User: The target is the ferrous iron transporter FeoA-like domain-containing protein from Fusibacter, possibly only one domain of it.
Target sequence: MALTNAVIGKHVVLNTINGSDKLKRKLRDMGLTDGVRFMPVLKTRNGPMVVEIRGTRLAISDQIAAMLDVTPASV
Starting nanobody, the first baseline: QVQLVESGGGSVQAGGSLRLSCAASGSTLDNYLVGWFRQAPGKEREGVAALLIEDEIAYYADSVKGRFTVSLDNAKNTVYLQMNSLKPEDTALYYCAADPGAGLSSFLGGKLRYWGQGTQVTVSA

Predicted starting complex, target first:
Amino acid sequence: MALTNAVIGKHVVLNTINGSDKLKRKLRDMGLTDGVRFMPVLKTRNGPMVVEIRGTRLAISDQIAAMLDVTPASV
Amino acid sequence: QVQLVESGGGSVQAGGSLRLSCAASGSTLDNYLVGWFRQAPGKEREGVAALLIEDEIAYYADSVKGRFTVSLDNAKNTVYLQMNSLKPEDTALYYCAADPGAGLSSFLGGKLRYWGQGTQVTVSA
Repeated sequence: MALTNAVIGKHVVLNTINGSDKLKRKLRDMGLTDGVRFMPVLKTRNGPMVVEIRGTRLAISDQIAAMLDVTPASV
Repeated sequence: QVQLVESGGGSVQAGGSLRLSCAASGSTLDNYLVGWFRQAPGKEREGVAALLIEDEIAYYADSVKGRFTVSLDNAKNTVYLQMNSLKPEDTALYYCAADPGAGLSSFLGGKLRYWGQGTQVTVSA
């Protein structure tokens, strides 16, 4: 499912990034690699989604969040 | 050539808030990474937050997550660092730095092209 549909506060696993090769490289450099376990922690109205990955946080646009295909993670 | 001027530093009690400004001149920041660094006496300089302006991606280090927010005012060509829930450990000289086309690895390595002179933040217990 797209990250935009994920439950805030529940961990997910990244399946794939549906974007340009340049954007994929940038996101992977920030820790969004295939199979990474991470959690959407905040979504503001008309603002970015915030995700937490291994203790750091990224704020990403709705466009980028829609490009991230994820599955719910166990525990 | 880009010039960066930080402002907004000062003294505040723990739990307080400050907003730092990084005013850029000489170029727009459209394709820049703008990063905030801090250095306390006797410690190495560390990157705390970065904004990849073209991609609208912000990064926050573990030490400041949930407390700091980076943003851009395009009309003023200025990047802000909003610092909330400040702790004595946040006491440092804060720098902004910028680099066209830089990525997170350049930011984490402290290898950015343009640097401001810094603004002092002091958080008392």
Residues are numbered straight along each chain. Every structure and binding verdict here is computed, read from modelled complexes and their interface scores, not measured. The first mutant carries L52Q and Y59N, both in CDR2. In the baseline, L52 packs on the target's M30, and Y59 on its T56 and L58. For binding to the target, is this an upgrade or a downgrade?

Advisor: A downgrade, and a large one by prediction, so the baseline stays. Neither new side chain gets a reliable placement. Probably the polar amides are poor substitutes for greasy and aromatic surface beside M30 and L58, though the pair can't be separated.

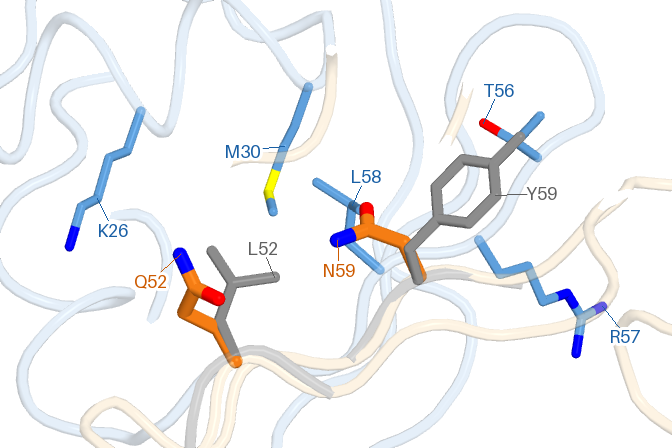
Y59N and L52Q laid onto the earlier pose, near target K26, M30, T56, R57 and L58; old side chains gray, new ones orange, target residues blue. In every panel, a dashed line is a polar contact in that particular model; the description keeps to bonds found in a majority of the models.

User: Next, A58G alone, also in CDR2. A58 pairs backbone to backbone with the target's A59. What does the replacement do to affinity?

Advisor: It lowers it, by prediction, and the baseline is kept. G58 has no dependable modelled position. Glycine makes a chain more flexible, which may weaken the pairing with A59 in this setting.

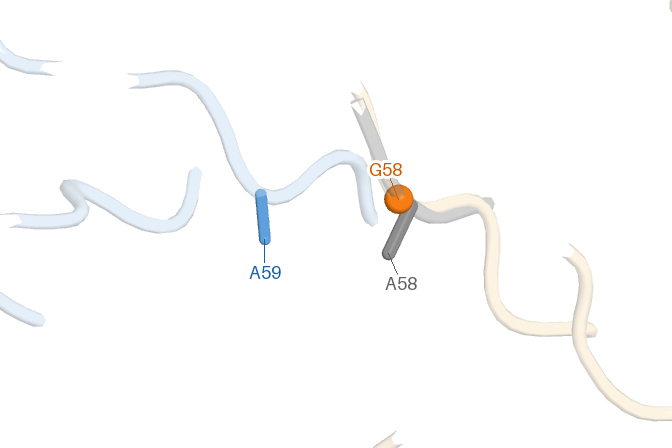
A58G beside target residue A59.

User: Now L108R, in CDR3. L108 has no lasting contact with the target. Is the mutant a weaker or stronger partner?

Advisor: Stronger, the prediction says, and L108R joins the baseline. The R108 side chain now hydrogen-bonds to the backbone of the target's D29. A long, polar arginine can plausibly make a bond that leucine's hydrocarbon side chain cannot.

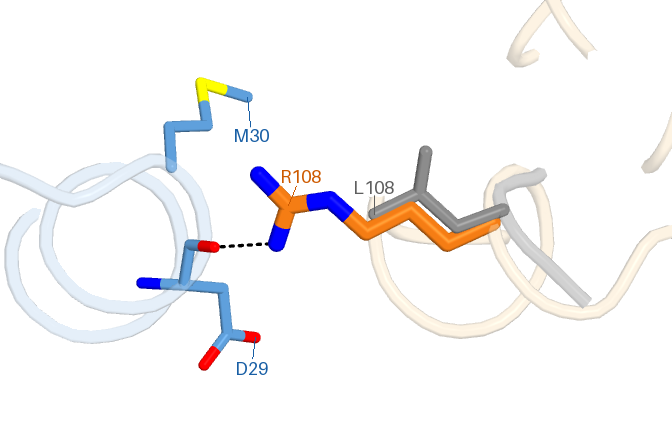
L108R near target residues D29 and M30.

User: Then three CDR2 replacements together: L52S, D55G and A58M. L52 packs on the target's M30, D55 forms a salt bridge with its K26, and A58 holds the backbone pairing with A59. How does this mutant stack up against the baseline?

Advisor: Far behind it, as predicted, so the baseline is unchanged. None of the three new residues is placed with confidence. The mutant gives up a greasy contact and a negative charge facing K26, which may explain the drop, but the shares can't be assigned.

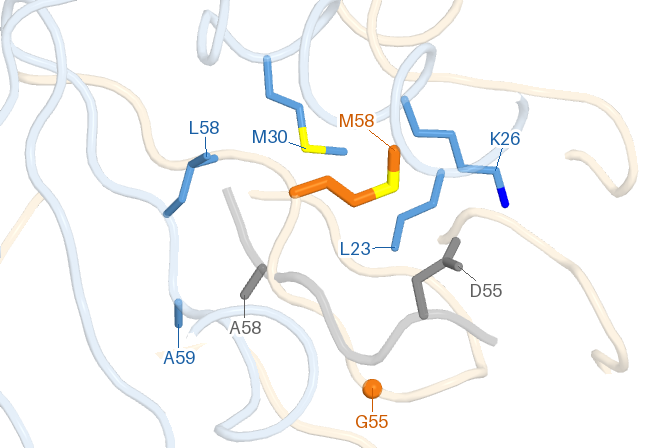
A58M and D55G laid onto the earlier pose, near target residues L23, K26, M30, L58 and A59.

User: L104R comes alone, in CDR3, where L104 packs on the target's M30. Does it help, hurt, or leave things neutral?

Advisor: It hurts, with a large predicted loss, and the baseline stays put. The model gives no trustworthy position for R104. Swapping a greasy side chain for a charged one beside M30 is the likely problem, at least in this baseline.

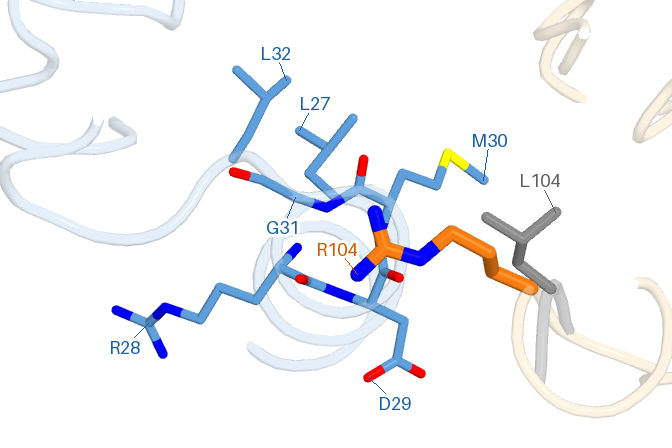
L104R laid onto the earlier pose, near target residues L27 to L32.

User: The next mutant combines E56K in CDR2 with D99E and G110R in CDR3. E56 only grazes the target's A59, I60 and S61; D99 and G110 have no stable contact. Does this compromise recognition?

Advisor: No, predicted recognition is about the same, and the baseline is retained. K56 grazes the same three residues, while E99 and R110 still touch nothing consistently. With so little contact at stake, a flat result is unsurprising.

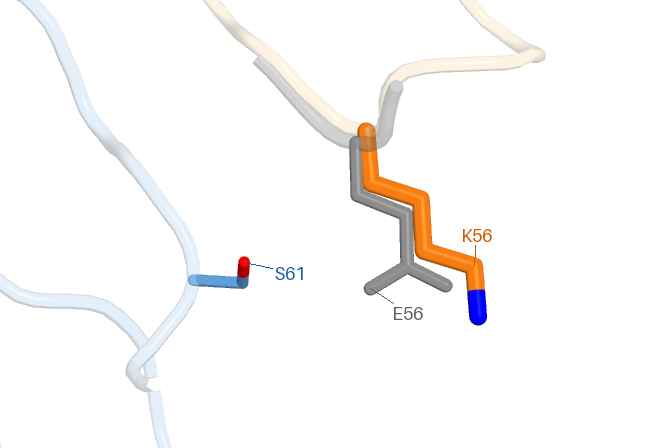
E56K near target residue S61.

User: Now D55F with A58G, both in CDR2. D55 has its salt bridge with the target's K26, and A58 its backbone pairing with A59. Upgrade or downgrade?

Advisor: A predicted upgrade, and both replacements enter the baseline. F55 packs on the target's K22, L23 and K26, and G58 keeps the pairing with A59. Nearby, L52 adds packing on K26, E54 gains a salt bridge with K22, and G101's backbone bonds to K26, while R108 loses its bond to D29. The broad aromatic ring may repay the lost charge pair. A58G alone was predicted to be worse in an earlier baseline, which points towards F55 without proving it.

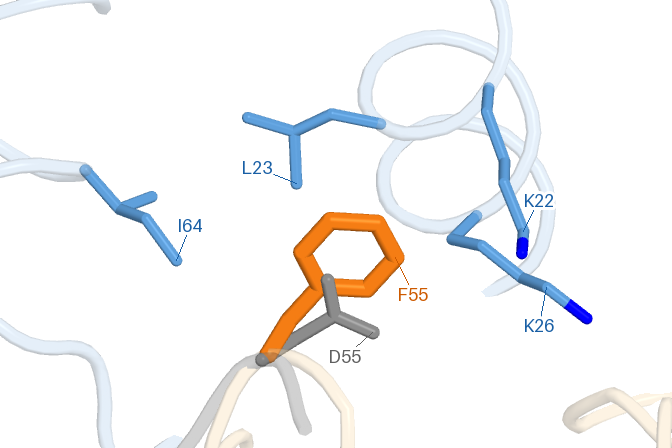
D55F near target residues K22, L23, K26 and I64.

User: Take E54H, in CDR2. E54 now packs on the target's K22 and forms a salt bridge with it. What happens to affinity?

Advisor: It drops sharply, by prediction, so E54 stays in the baseline. H54 has no settled position in the model. Histidine lacks glutamate's negative charge, so the salt bridge with K22 is probably what is missed.

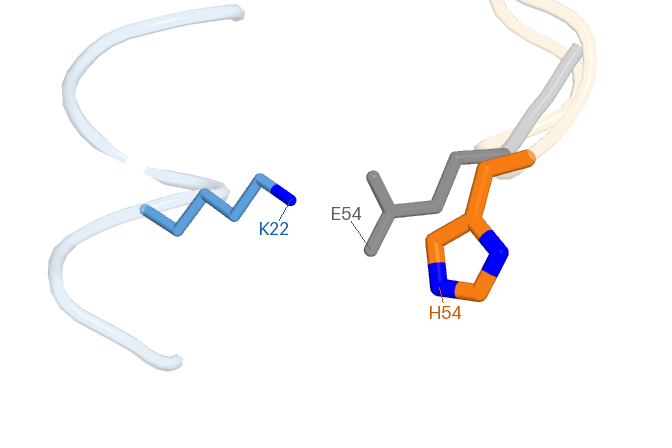
E54H laid onto the earlier pose, near target residue K22.

User: And E54K, at the same position and against the same K22 contact? Is that mutant a weaker or stronger partner?

Advisor: Much weaker, according to the prediction, and the baseline holds. K54 isn't confidently placed either. Here the charge is reversed, and lysine facing the target's lysine should repel rather than attract.

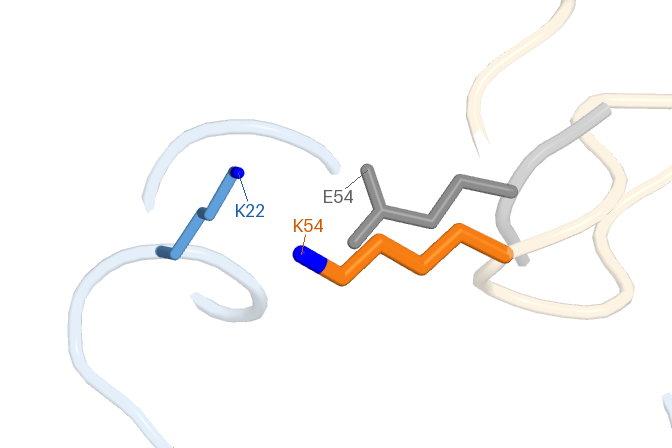
E54K near target residue K22.

User: Three CDR2 replacements follow: F55K, E56S and G58L. F55 packs on the target's K22, L23 and K26, E56 just brushes A59, and G58 pairs with A59 through the backbone. How does it stack up?

Advisor: Well behind the baseline in the predictions, so nothing is carried forward. All three new residues lack a reliable pose. K55 would bring positive charge towards K22 and K26, a plausible cause, but the trio hides each one's part.

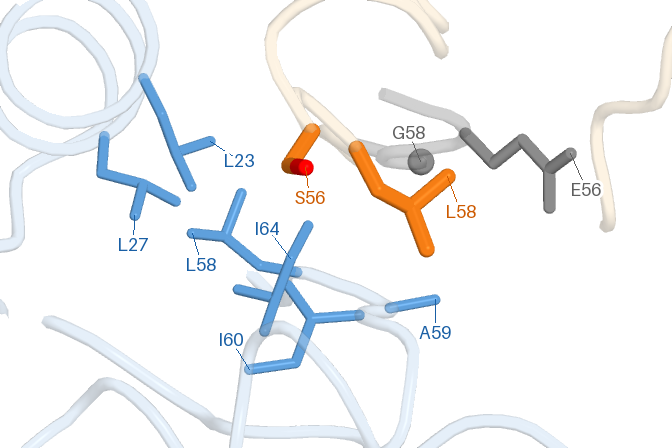
G58L and E56S laid onto the earlier pose, near target residues L23, L27, L58, A59, I60 and I64.

User: In CDR3, A102W. The backbone of A102 hydrogen-bonds to the target's K26. Helps, hurts, or neutral?

Advisor: It hurts, by prediction, and A102 remains in the baseline. W102 packs on K26, but the backbone bond is no longer seen, and neighbouring L104 stops packing on the target's D29. Tryptophan's bulk probably disturbs the loop.

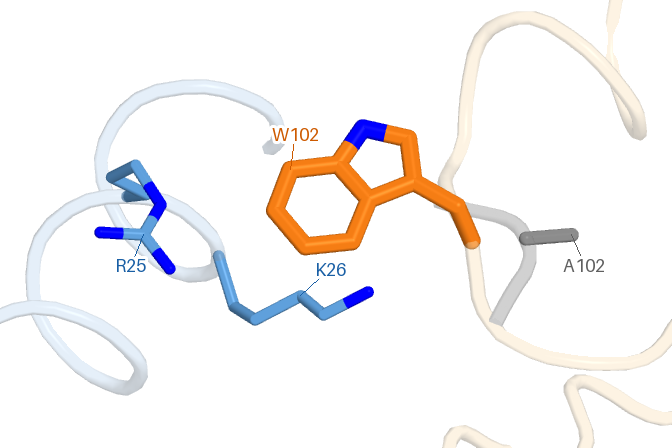
A102W near target residues R25 and K26.

User: R108G removes the CDR3 arginine gained earlier. In the present baseline, R108 merely skims the target's T56. Does losing it compromise recognition?

Advisor: Yes, severely, by prediction, so R108 stays. G108 has no consistent contact, but the contact given up was so slight that it doesn't explain the size of the loss.

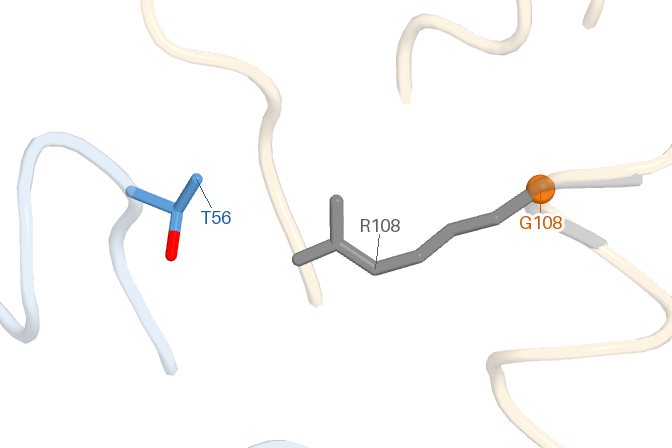
R108G near target residue T56.

User: Back in CDR2, L52V alone. L52 packs on the target's K26 and M30. Upgrade or downgrade?

Advisor: An upgrade, as predicted, and V52 enters the baseline. It still packs on K26 and M30. Y59 adds packing on M30, but I57 loses I64 and G101 loses its backbone bond to K26. With contacts both won and lost, they don't clearly explain the benefit.

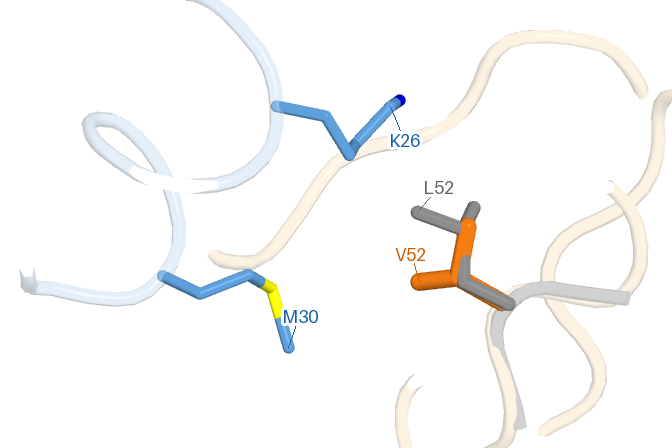
L52V near target residues K26 and M30.

User: Next come T28D in CDR1 with A102G and L104R in CDR3. T28 touches nothing lasting. A102 has its backbone bond to the target's K26; L104 packs on D29 and M30 and has a backbone bond to D29. What does the mutant do to affinity?

Advisor: It raises it, by prediction, and all three replacements join the baseline. D28 still makes no stable contact, and G102 keeps the bond to K26. R104 packs on M30 but lies near the target's R54, a like charge, and its links to D29 are gone. I57 adds packing on L58. These contacts don't account for the improvement, especially as L104R alone did badly in an earlier baseline.

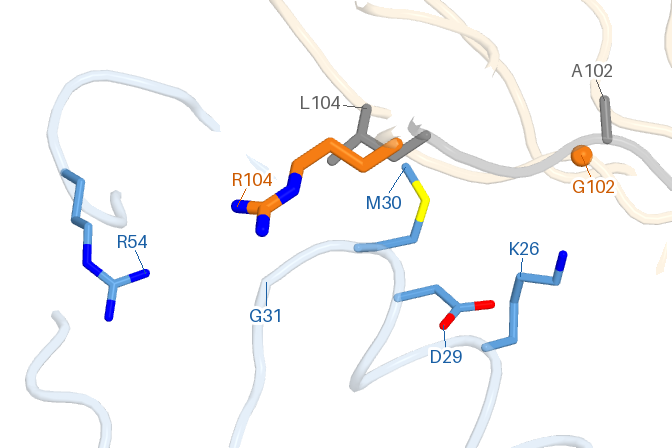
L104R and A102G near target residues K26, D29, M30, G31 and R54.

User: Now V52L in CDR2 with R104W in CDR3. V52 packs on the target's K26 and M30; R104 packs on M30 close to R54. Is the pair a weaker or stronger partner?

Advisor: Weaker, in the prediction, so V52 and R104 stay. L52 keeps the same contacts, and W104 packs on D29 and M30. I57 regains M30 and I64 but loses L58, and Y59 leaves M30. The contacts give no clear reason, though the result agrees with the earlier preference for valine over leucine at 52.

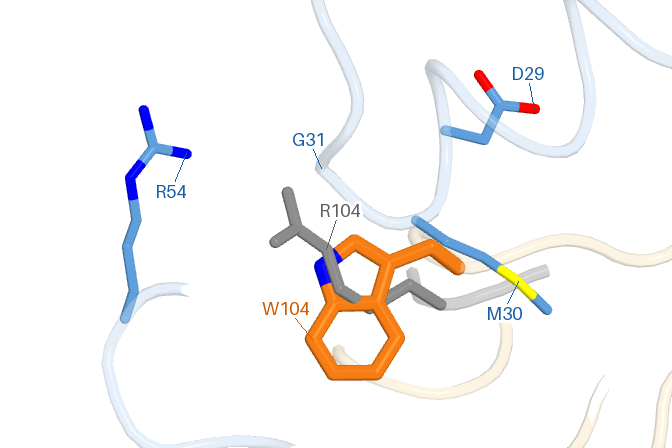
R104W near target residues D29, M30, G31 and R54.

User: Y59F in CDR2 joins G103D and R104M in CDR3. Y59 packs on the target's M30, T56 and L58, G103 grazes K26 and M30, and R104 packs on M30 near R54. How does this stack up against the baseline?

Advisor: Ahead of it, by prediction, and all three are carried forward. F59 keeps T56 and L58 but not M30. M104 packs on D29 and M30 and regains the backbone bond to D29; I57 trades L58 for M30 and I64. Replacing a charge near R54 with a greasy side chain may help. D103, however, sits near D29, a like charge, and the trio can't be split.

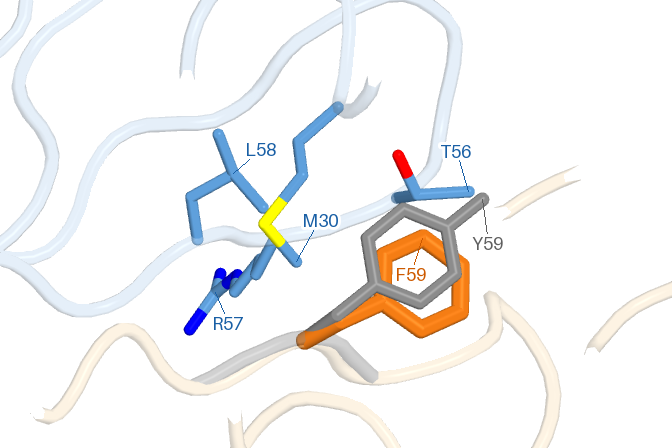
Y59F near target residues M30, T56, R57 and L58.

User: D103G tests that CDR3 aspartate by itself, so close to the target's own D29. Helps, hurts, or neutral?

Advisor: It hurts badly, by prediction, and D103 stays. G103 only brushes D29 and M30. M104 swaps D29 for T56, R108 bonds to T56, D62 leaves G55 and ends up near E52, a like charge, and K65 loses its bond to G55's backbone. The aspartate may support the loop's arrangement, since its own contact looks unfavorable.

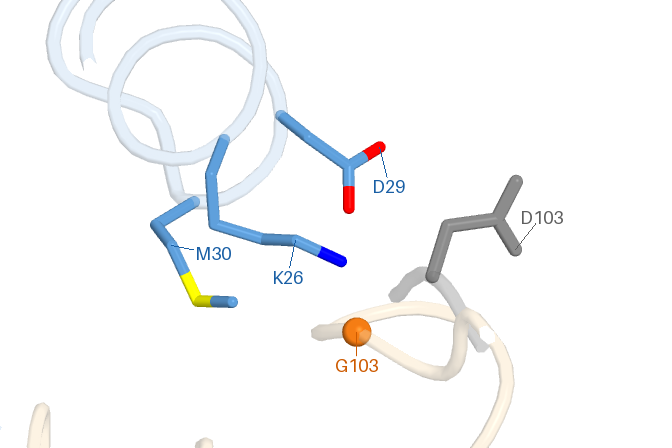
D103G near target residues K26, D29 and M30.

User: Three more in CDR2: F55W, I57W and G58Q. F55 packs on the target's K22, L23 and K26, I57 on L27, M30, I60 and I64, and G58 pairs with A59. Does this compromise recognition?

Advisor: Yes, heavily, by prediction, and the baseline stands. The model cannot place any of the three with confidence. Two bulky tryptophans may be too large for the space F55 and I57 fill, but no single replacement can be blamed.

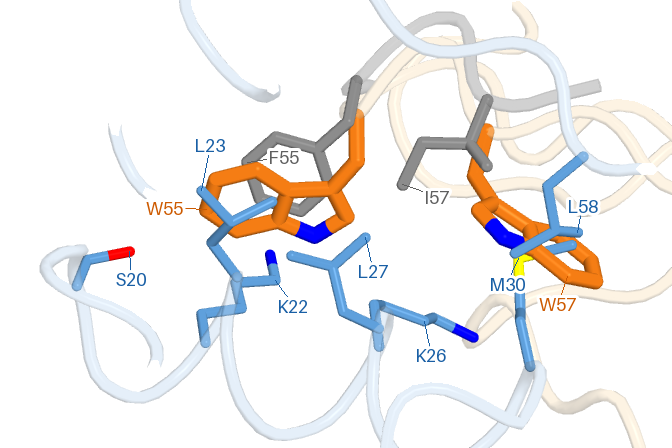
I57W and F55W laid onto the earlier pose, near target residues S20, K22, L23, K26, L27, M30 and L58.

User: V52I with F55L, again in CDR2. V52 packs on the target's K26 and M30, F55 on K22, L23 and K26. Upgrade or downgrade?

Advisor: A steep downgrade, by prediction, so both V52 and F55 remain. Neither new side chain has a dependable position. Leucine lacks phenylalanine's flat ring, which may matter against K22 and K26, but V52I could equally contribute.

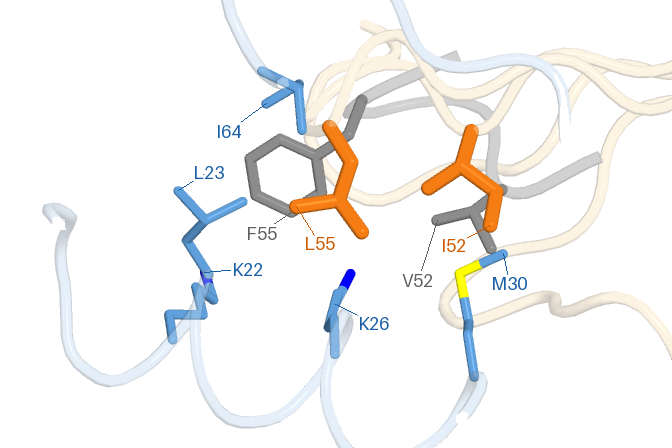
F55L and V52I near target residues K22, L23, K26, M30 and I64.

User: Which design is the best overall?

Advisor: The baseline set by Y59F, G103D and R104M, predicted to be far better than the starting nanobody.
Final sequence: QVQLVESGGGSVQAGGSLRLSCAASGSDLDNYLVGWFRQAPGKEREGVAALVIEFEIGFYADSVKGRFTVSLDNAKNTVYLQMNSLKPEDTALYYCAADPGGDMSSFRGGKLRYWGQGTQVTVSA

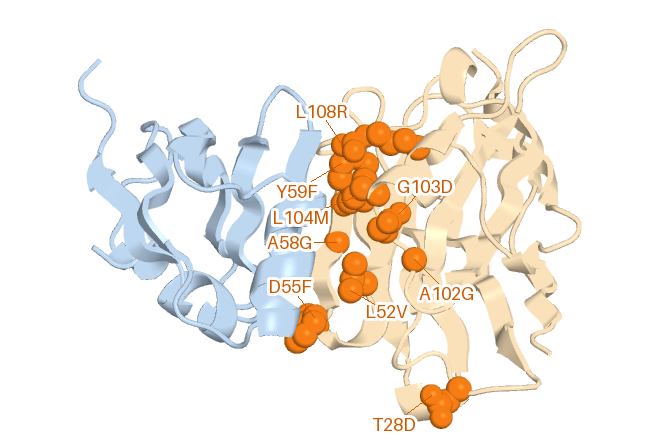
The whole final complex, target pale blue and binder pale orange, with side chains that differ from the start as orange spheres.

User: So what does this target want from a binder?

Advisor: The predictions favor a CDR2 that is greasy where it meets the target's M30, I60 and I64, and negative where it meets K22. V52 beats leucine there, while glutamine, serine and isoleucine all fell in combinations. E54 is the clearest need: both histidine and lysine failed alone. At 55, phenylalanine is favored, though it arrived with A58G; lysine, tryptophan and leucine fell in company. I57 fills the greasy patch, and its tryptophan swap was tested only in a trio.

Position 58 should stay small to pair with A59; glycine lost alone early but was accepted beside F55. Position 59 suits an aromatic ring. Y60, D62 and K65 were never varied, but K65's salt bridge with E52 looks worth keeping.

In CDR3, keep 102 small, since tryptophan lost alone. D103 and R108 are favored, though their contacts don't fully say why. At 104, methionine sits in the best design, but arginine's mixed record leaves the rule uncertain. The things to avoid are positive charge facing K22, polar swaps in the greasy patch, and bulk at 102.